# Mutations in an antibody Fv against a MoaD/ThiS family protein

The target is a MoaD/ThiS family protein from Bacteroidota.

Target sequence: MKIHVLTFGVINEIISDNNFEVESACTVLQLRNYLNTHHTALMELPYLIAVNNAIAPEQLILDAEDEIALLPPFSGG

Starting antibody, heavy (VH) and light (VL) chains, each numbered sequentially from its first residue: VH: EVQLVQSGAEVKEPGSSVKVSCKASGGSLSRYAYSWVRQAPGQGLEWMGVIILIAGMTNYAQKFQGRVTITADESTTTVYMELSSLRSDDTALYYCARLNFNKSSSYTEDERKNPWGQGTLVTVSS VL: AIRMTQSPSSLSASVGDRVTITCRASQSVYSVLNWYQQKPGKAPKVLIYGASKLESGVPSRFSGSGSGTDFTLTISRLQPEDFATYYCQQNVDYQGSFGGGTKVEIK

A model of the two together, with the target as the first chain:
């Protein structure tokens, strides 16, 4: 299954290829583990994974049509 | 200098809605996020929600889910917060605040700032 | 939601005192923790971001420390203008919850 992730802020400096091949029925947790393993700078960054414009629970199963975003911490209130 | 200028004080009846505006004076909204925070008289700060314009999403505190809507109008560089089904314990000073993703060397000093609006008093008559 | 427990709720201090305020999160917020000062009738003002980073223009007598769940704001030599209410805020989950506040009063 091919997926595309949107990246923001400092994550743009960590991830240069935003297209990934993952298992069908990949969970958000499995995607996070994959990303952290392939881009170890992400392990130090408490980013969130959003799916279809909502912050996603880790057990959510991804679909190839899903809009996926990696959200780094904000500064400000 | 970036500033957030909010609409004036309002007095509302219970059961009605209020829509507070927050105008940004620093160019486009689309690179930022904007949060709304309220403070009841004599109480602490209470986070209500955020609109994340750069990512095209909103996120609301569970307490306000279903009653709060945060929107933006890029053409007027204005963010709005609407709170419905007002009750007396919604009487508070309502603030907007600007957030950005991590500091980058390509951002100017003003673009890295996280200003707050001056606050808008909403009084719900009892 | 991540609960932020701030202590003490108030304290009395004299000019020149060292003041310590603590904030505890119900789960790790890493270092995604801000400290604010608020004076009556004014919007909150950021002092510290990223748990320990001093905001531009904030006096160096303010410092922040901690990571994970336990955080501290320290004022090394309290000045007359520092009598205010202080808040911590986390935003690791995009639900920027605040602590209950600490009012610092003149003794």
């Amino acid at each position: 299954m091919k997926i595309h992730v949107l990246t923001f802020g400092v994550i743009n400096e960590i991830i240069s290829d935003n297209n990934f091949e993952v298992e069908s029925a990949c969970t958000v947790l499995q995607l996070r583990n994959y990303l952290n393993t392939h881009h170890t700078a992400l392990m130090e960054l408490p980013y969130l994974i959003a799916v279809n414009n909502a912050i996603a629970p880790e057990q959510l199963i991804l679909d190839a049509e899903d809009e996926i975003a990696l959200l780094p911490p904000f500064s400000g209130g | 200098e970036v500033q957030l200028v909010q609409s004036g004080a309002e007095v509302k009846e219970p059961g009605s809605s209020v829509k507070v505006s927050c105008k940004a004076s620093g160019g486009s909204l689309s690179r930022y996020a904007y949060s709304w925070v309220r403070q009841a008289p004599g109480q602490g700060l209470e986070w209500m929600g955020v609109i994340i314009l750069i990512a095209g999403m909103t996120n609301y505190a569970q307490k306000f889910q279903g009653r709060v809507t945060i929107t933006a109008d890029e053409s007027t560089t204005t963010v709005y917060m609407e709170l419905s089904s007002l009750r007396s314990d919604d009487t508070a000073l309502y603030y907007c605040a600007r957030l950005n993703f991590n500091k980058s060397s390509s951002y100017t000093e003003d673009e890295r700032k996280n200003p707050w609006g001056q606050g808008t008093l909403v009084t719900v008559s009892s | 939601a991540i609960r932020m427990t701030q202590s003490p709720s108030s304290l009395s201090a004299s000019v020149g005192d060292r003041v310590t305020i603590t904030c505890r999160a119900s789960q790790s917020v890493y270092s995604v923790l801000n400290w604010y000062q608020q004076k009556p009738g004014k919007a909150p003002k950021v002092l510290i971001y990223g748990a320990s980073k001093l905001e531009s223009g904030v006096p160096s007598r303010f410092s922040g420390s901690g990571s994970g769940t336990d955080f501290t704001l320290t004022i090394s030599r309290l000045q007359p203008e520092d009598f205010a209410t202080y808040y911590c805020q986390q935003n690791v989950d995009y639900q920027g919850s605040f602590g209950g506040g600490t009012k610092v009063e003149i003794k």

The structures and effects described here are computed, not measured: plausible predictions from a structural model that no experiment has checked.

## Round 1: heavy N114->R

Q: Heavy N114 sits in CDR-H3. Its side chain H-bonds to the backbone of target S75 and G76 and to the S75 side chain, and it packs against G76. What happens when a long, positively charged arginine replaces it?

A: The calculation disfavors the mutation, and the starting design remains the best design so far. R114 keeps the H-bond to the S75 side chain and touches S75 and G76, but both H-bonds to the target backbone are gone. Their loss probably outweighs the arginine's extra reach.

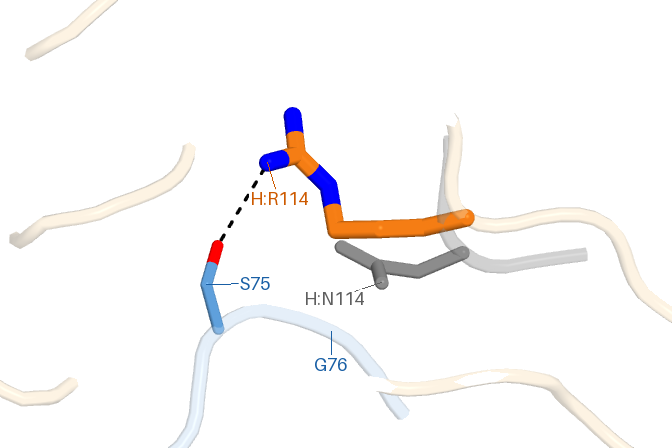
Close-up of heavy N114->R, with the old side chain gray, the new one orange, and target residues S75 and G76 blue. Here and below, any dashes link polar atoms that lie close in one sampled model; a bond that most other predictions lack is treated as absent in the text.

## Round 2: light Y30->F

Q: Light Y30, in CDR-L1, rests against target P46. Phenylalanine keeps the aromatic ring and drops the hydroxyl. Does the hydroxyl matter?

A: Predicted binding is essentially unchanged, so the mutation is not carried forward. F30 still packs against P46, which suggests that the ring does the work here and the hydroxyl adds little.

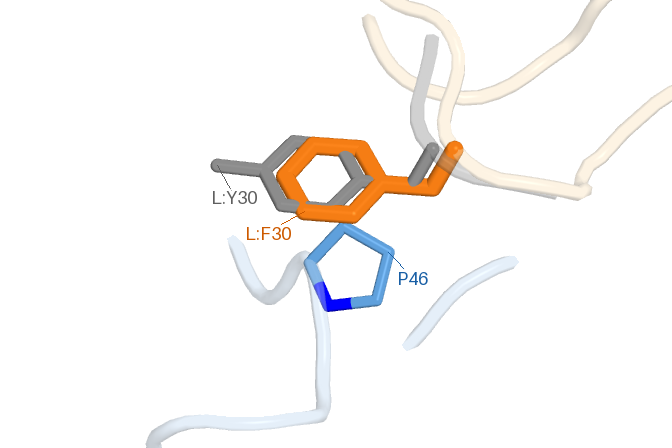
Close-up of light Y30->F beside target P46.

## Round 3: heavy A97->S + light Y30->I

Q: Heavy A97, in CDR-H3, only grazes target G77, while light Y30 packs on P46. One mutation adds a small hydroxyl; the other swaps an aromatic ring for a branched aliphatic chain. How does the pair fare?

A: There is a predicted loss, and the best design so far stands. I30 still reaches P46, but S97 makes no lasting contact. Elsewhere, heavy S35 loses its H-bond to the G77 backbone and heavy N114 its H-bond to the S75 side chain, while the backbone of heavy K103 gains one to S75. The lost polar contacts may explain the result, but the pair doesn't show which mutation is responsible.

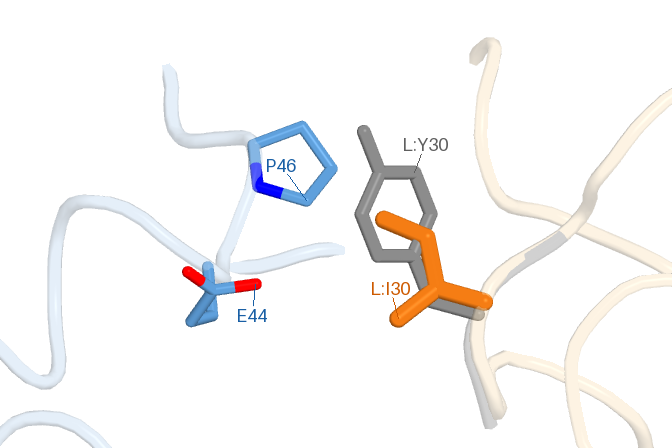
Close-up of light Y30->I, the old binder laid onto the new pose, with target E44 and P46.

## Round 4: light V32->I + light Y94->R

Q: Light V32, in CDR-L1, packs on target P73. Light Y94, in CDR-L3, covers L48, I55, L71, P72 and F74 and H-bonds to the P72 backbone. What follows from a slightly larger aliphatic at 32 and a charged chain at 94?

A: Predicted binding is much weaker, and neither mutation is kept. I32 actually spreads over V10, L45 and P73. R94, though, holds only L48 and an H-bond to the P46 backbone, and the whole pose shifts. A charged side chain is probably a poor substitute for an aromatic one on this greasy patch, although the two mutations were not separated.

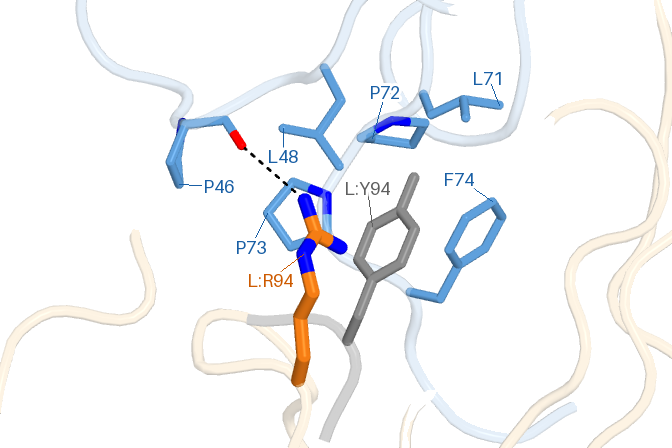
Close-up of light Y94->R, the old binder laid onto the new pose, with target P46, L48, L71, P72, P73 and F74.

## Round 5: light Q89->H

Q: Light Q89, in CDR-L3, packs on target G77 and H-bonds to its backbone. Can histidine, which is also polar but carries a ring, take over?

A: The calculation sees no real difference, and Q89 stays. H89 still packs on G77 but loses the H-bond. Heavy N114 also trades its H-bond to the S75 side chain for packing, and light V32 picks up P46. Small gains and losses may roughly cancel.

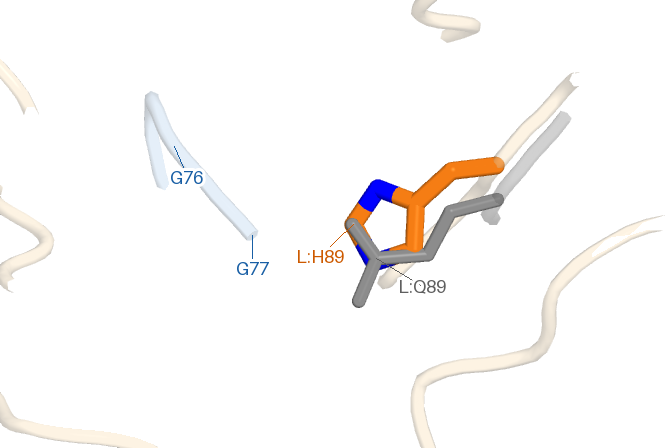
Close-up of light Q89->H beside target G76 and G77.

## Round 6: heavy N114->Q

Q: Back at heavy N114, with its H-bonds to S75 and G76, glutamine offers the same amide on a chain one carbon longer. Is the extra length harmless?

A: No: the mutation is disfavored, and the best design so far is unchanged. Q114 keeps G76, through packing and a backbone H-bond, but loses both H-bonds to S75. As with arginine in round 1, the replacement gives up part of the original H-bonding, a likely cause of the loss.

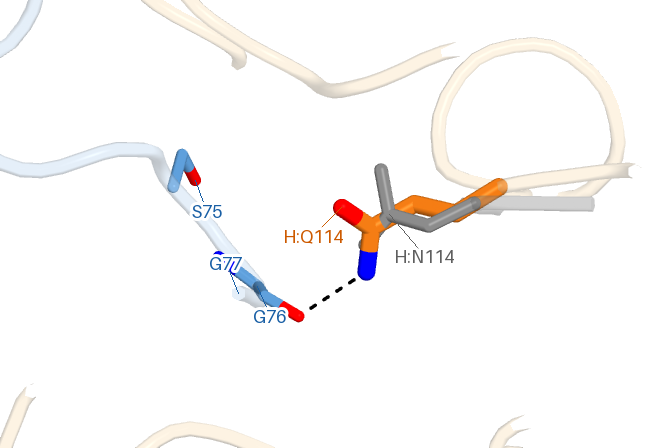
Close-up of heavy N114->Q beside target S75, G76 and G77.

## Round 7: heavy N102->Q

Q: Heavy N102, in CDR-H3, makes only slight contact with target V10, L45 and P73. What does the same one-carbon extension do here?

A: Predicted binding is stronger, and Q102 joins the best design so far. The backbone at 102 now exchanges H-bonds with the backbone of V10 and P73, and light V32 gains contact with P46. There is a price: heavy N114 loses its H-bonds to S75. The new backbone pairing probably more than pays for it.

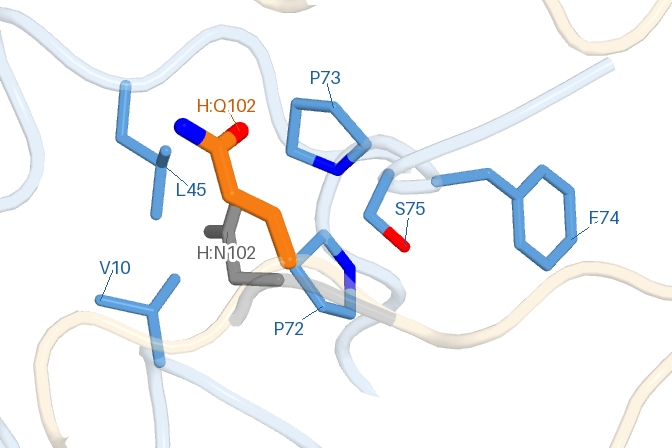
Close-up of heavy N102->Q with target V10, L45, P72, P73, F74 and S75.

## Round 8: heavy L99->S + heavy F101->H

Q: Both residues are in CDR-H3. Heavy L99 packs on target F74, G76 and G77; heavy F101 packs on F8, P72 and F74. How well do two more polar side chains serve in their place?

A: The calculation strongly disfavors the pair, and both are dropped. Oddly, the contact partners survive, and S99 even adds an H-bond to the G77 backbone. The contacts alone therefore don't explain the drop. A plausible reason is that smaller or more polar groups bury less greasy surface against F8, P72 and F74.

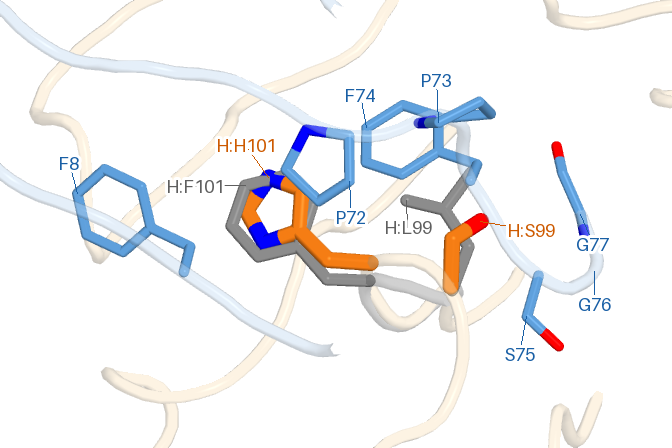
Close-up of heavy L99->S and heavy F101->H with target F8, P72, P73, F74, S75, G76 and G77.

## Round 9: heavy N114->R

Q: This is the mutation of round 1, now made with Q102 present. In this setting heavy N114 merely packs on target G76, having lost its H-bonds to S75. Does arginine fare differently?

A: This time it brings a predicted gain, and R114 joins Q102 in the best design so far. R114 H-bonds to both the backbone and the side chain of S75, and light N34 and Y49 gain packing on G76 and S75. With N114 no longer holding S75, the longer polar chain likely restores a lost anchor instead of displacing a working one.

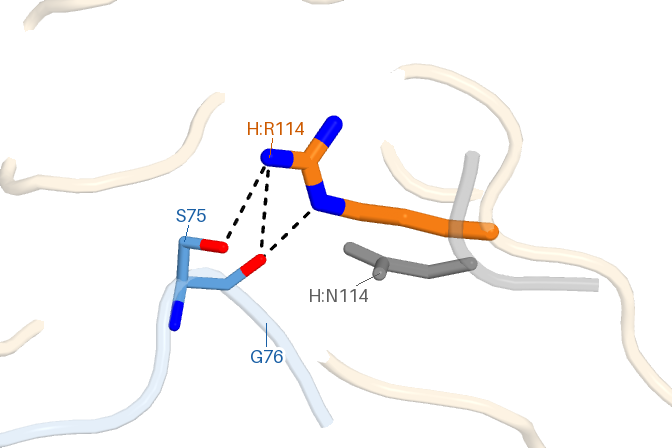
Close-up of heavy N114->R, made alongside Q102, with target S75 and G76.

## Round 10: heavy R114->N + light Y94->N

Q: Heavy R114 H-bonds to target S75. Light Y94 packs on L48, I55, L71 and F74 and H-bonds to the P72 backbone. What does asparagine at both positions do?

A: Predicted binding falls sharply, and both mutations are rejected. N114 keeps an H-bond to the S75 backbone; N94 keeps only L48 and F74. Round 9 already implies a plain loss from undoing R114. The larger drop here suggests that shrinking the aromatic Y94 to a small polar residue also costs something.

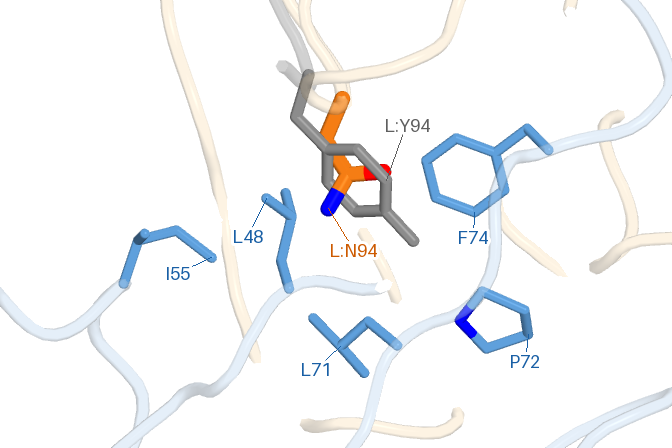
Close-up of light Y94->N with target L48, I55, L71, P72 and F74.

## Round 11: heavy S35->H

Q: Heavy S35, in CDR-H1, is a small residue that H-bonds to the backbone of target G77. Can the much bulkier histidine sit there?

A: The calculation counts heavily against it, and S35 stays. H35 finds no stable contact, the pose shifts, and R114 loses its H-bonds to S75. The larger side chain probably does not fit this spot.

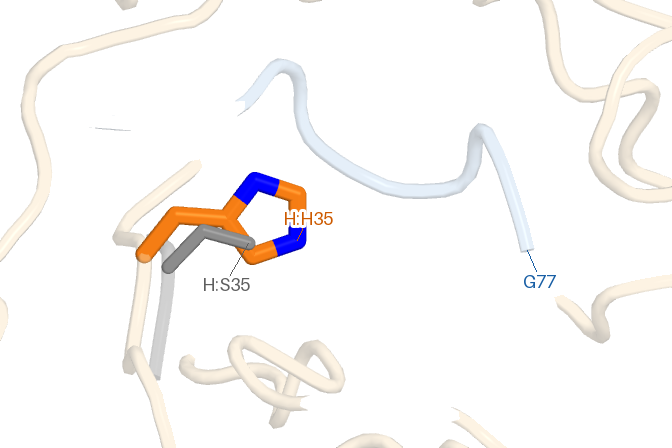
Close-up of heavy S35->H beside target G77.

## Round 12: light D93->V

Q: Light D93, in CDR-L3, carries a negative charge and just brushes target L48. Would a greasy valine do better beside that leucine?

A: It is predicted to do far worse, and D93 is retained. V93 does pack on L48, and light N34 gains an H-bond to the G76 backbone. Against that, the backbone of heavy N100 loses its H-bond to S75, and light Y94 loses I55. These mixed changes do not fully account for so large a loss.

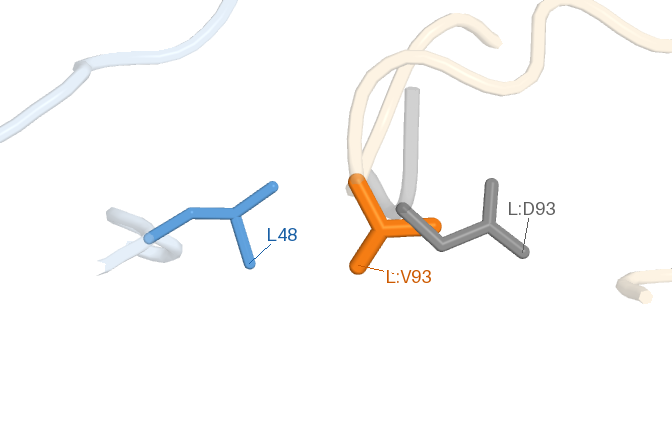
Close-up of light D93->V beside target L48.

## Round 13: heavy S35->D + heavy S105->T

Q: Heavy S35 H-bonds to the G77 backbone, and heavy S105, in CDR-H3, H-bonds to the side chain of target E13. What do a negative charge at 35 and an extra methyl at 105 bring?

A: A predicted loss, so neither is carried forward. D35 has no steady partner, T105 hardly meets E13, and light Y36 loses its H-bond to the G77 backbone. Fewer polar contacts may be the reason, but the two mutations cannot be told apart.

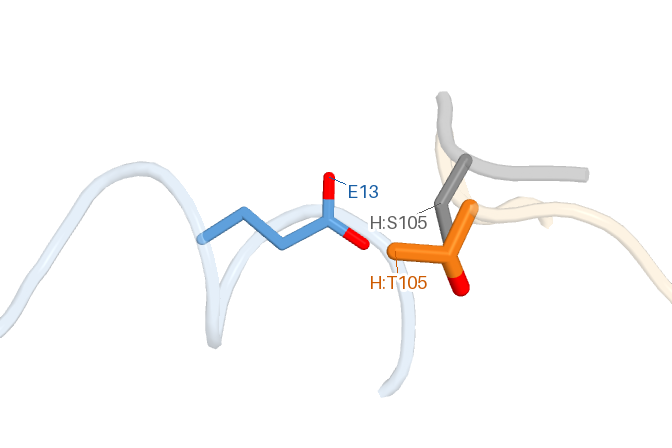
Close-up of heavy S105->T beside target E13.

## Round 14: heavy S35->A + light N34->Q

Q: Heavy S35 still H-bonds to the G77 backbone, and light N34, in CDR-L1, packs on target G76. Alanine removes a hydroxyl; glutamine lengthens an amide. What is the net effect?

A: The calculation favors the pair, and both join the best design so far. A35 touches nothing steadily, and light Y36 loses its H-bond to G77. However, Q34 packs on both G76 and G77, and light N91 now packs on G77 and H-bonds to its backbone. The longer Q34 and the newly engaged N91 probably offset the losses, though the mutations' shares are unknown.

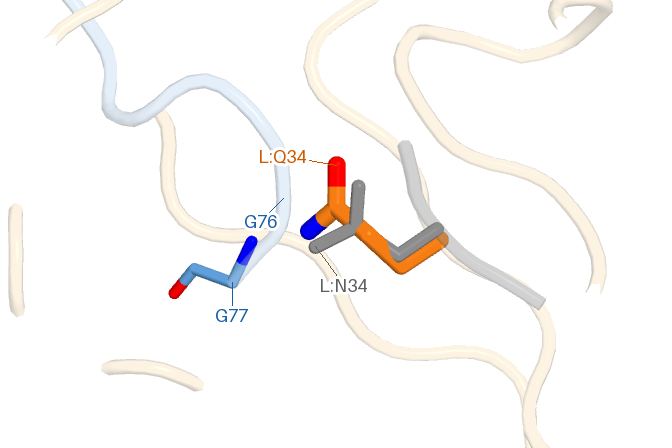
Close-up of light N34->Q beside target G76 and G77.

## Round 15: light N91->D + light Y94->R

Q: Light N91, in CDR-L3, now packs on G77 and H-bonds to its backbone. Light Y94 still covers L48, I55, L71 and F74 and H-bonds to the P72 backbone. Can two charged residues replace them?

A: Predicted binding is far weaker, and both are discarded. D91 leaves G77 for F74, and Q34 loses G76 and G77. R94 retains L48, F74 and its H-bond but not I55 or L71. Charge is probably unwelcome at one or both positions; the pair cannot say which.

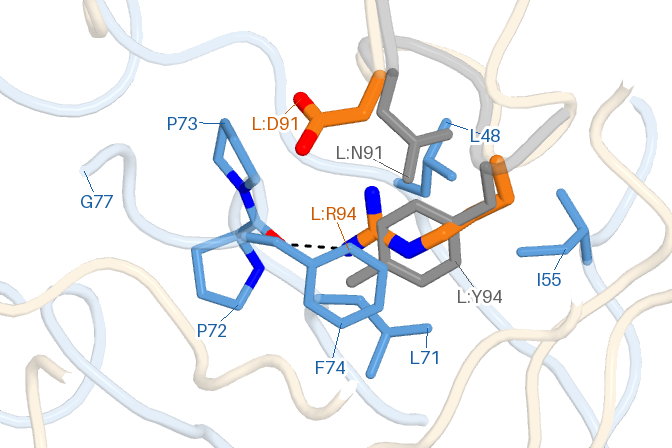
Close-up of light N91->D and light Y94->R with target L48, I55, L71, P72, P73, F74 and G77.

## Round 16: light N91->A

Q: Here light N91 changes alone, its amide cut back to a methyl group. How much rests on its packing and H-bond at G77?

A: A great deal, by this calculation: the loss is large, and N91 stays. A91 only skims P73 and F74, and Q34 no longer packs on G77. Losing the polar amide likely removes an anchor at the target's tail.

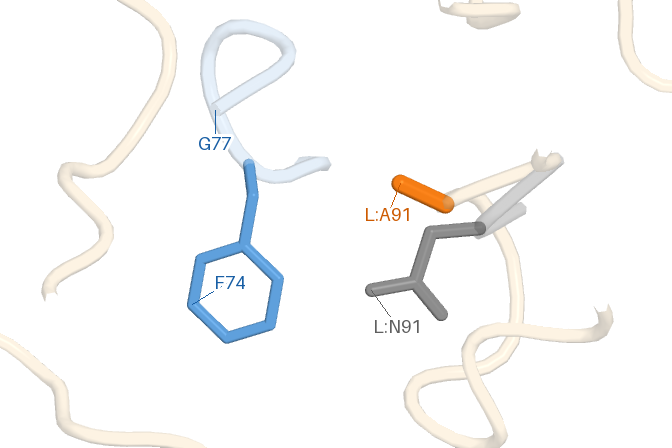
Close-up of light N91->A with target F74 and G77.

## The best design after all rounds

The overall best design is the one from round 14. It carries heavy S35->A, N102->Q and N114->R with light N34->Q, and its predicted binding is far stronger than the starting design's.

Final antibody, heavy and light chains: VH: EVQLVQSGAEVKEPGSSVKVSCKASGGSLSRYAYAWVRQAPGQGLEWMGVIILIAGMTNYAQKFQGRVTITADESTTTVYMELSSLRSDDTALYYCARLNFQKSSSYTEDERKRPWGQGTLVTVSS VL: AIRMTQSPSSLSASVGDRVTITCRASQSVYSVLQWYQQKPGKAPKVLIYGASKLESGVPSRFSGSGSGTDFTLTISRLQPEDFATYYCQQNVDYQGSFGGGTKVEIK

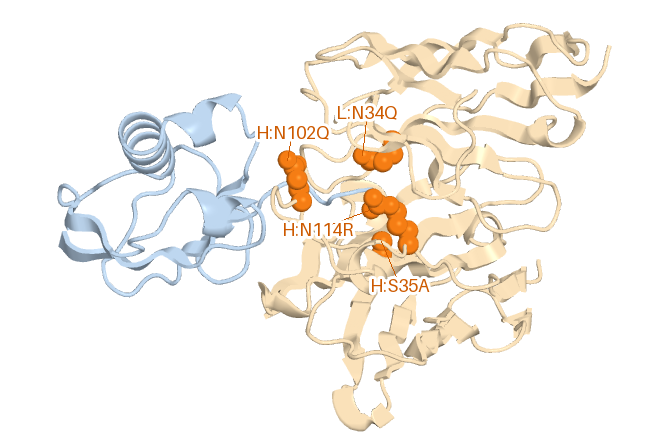
The whole final complex, target pale blue and binder pale orange, with the side chains that differ from the start as orange spheres.

## What this target wants from a binder

The predictions favor greasy, largely aromatic side chains over the target's F8, L48, I55, L71, P72 and F74. Heavy L99 and F101 and light Y94 fill this role. Making L99 and F101 more polar together cost a great deal, as did every pair that replaced Y94 with arginine or asparagine, though no round tested any of the three alone. At P46, an aromatic ring at light 30 suffices, with or without its hydroxyl.

The target's tail, S75 to G77, calls for polar side chains that can H-bond. Light N91 is the clearest case, since alanine alone is heavily disfavored once N91 engages G77. Light Q34 appears to help, though it arrived together with A35. Light 89 tolerated histidine in the starting design.

Context matters at heavy 114. Asparagine is preferred while it holds S75 and G76; arginine is preferred once Q102 is present and asparagine has let go of S75. Q102 itself is favored, along with its backbone pairing to V10 and P73.

Heavy 35 seems to want a small, uncharged residue: histidine is strongly disfavored, aspartate lost in a pair, and alanine gained in one. Heavy S104 and S105 H-bond to E13 and are reasonable to keep, although the evidence on S105 is shared with another mutation.

The predictions advise against charge at light 94, bulk at heavy 35, and valine at light 93, even where the new residue gains a contact of its own.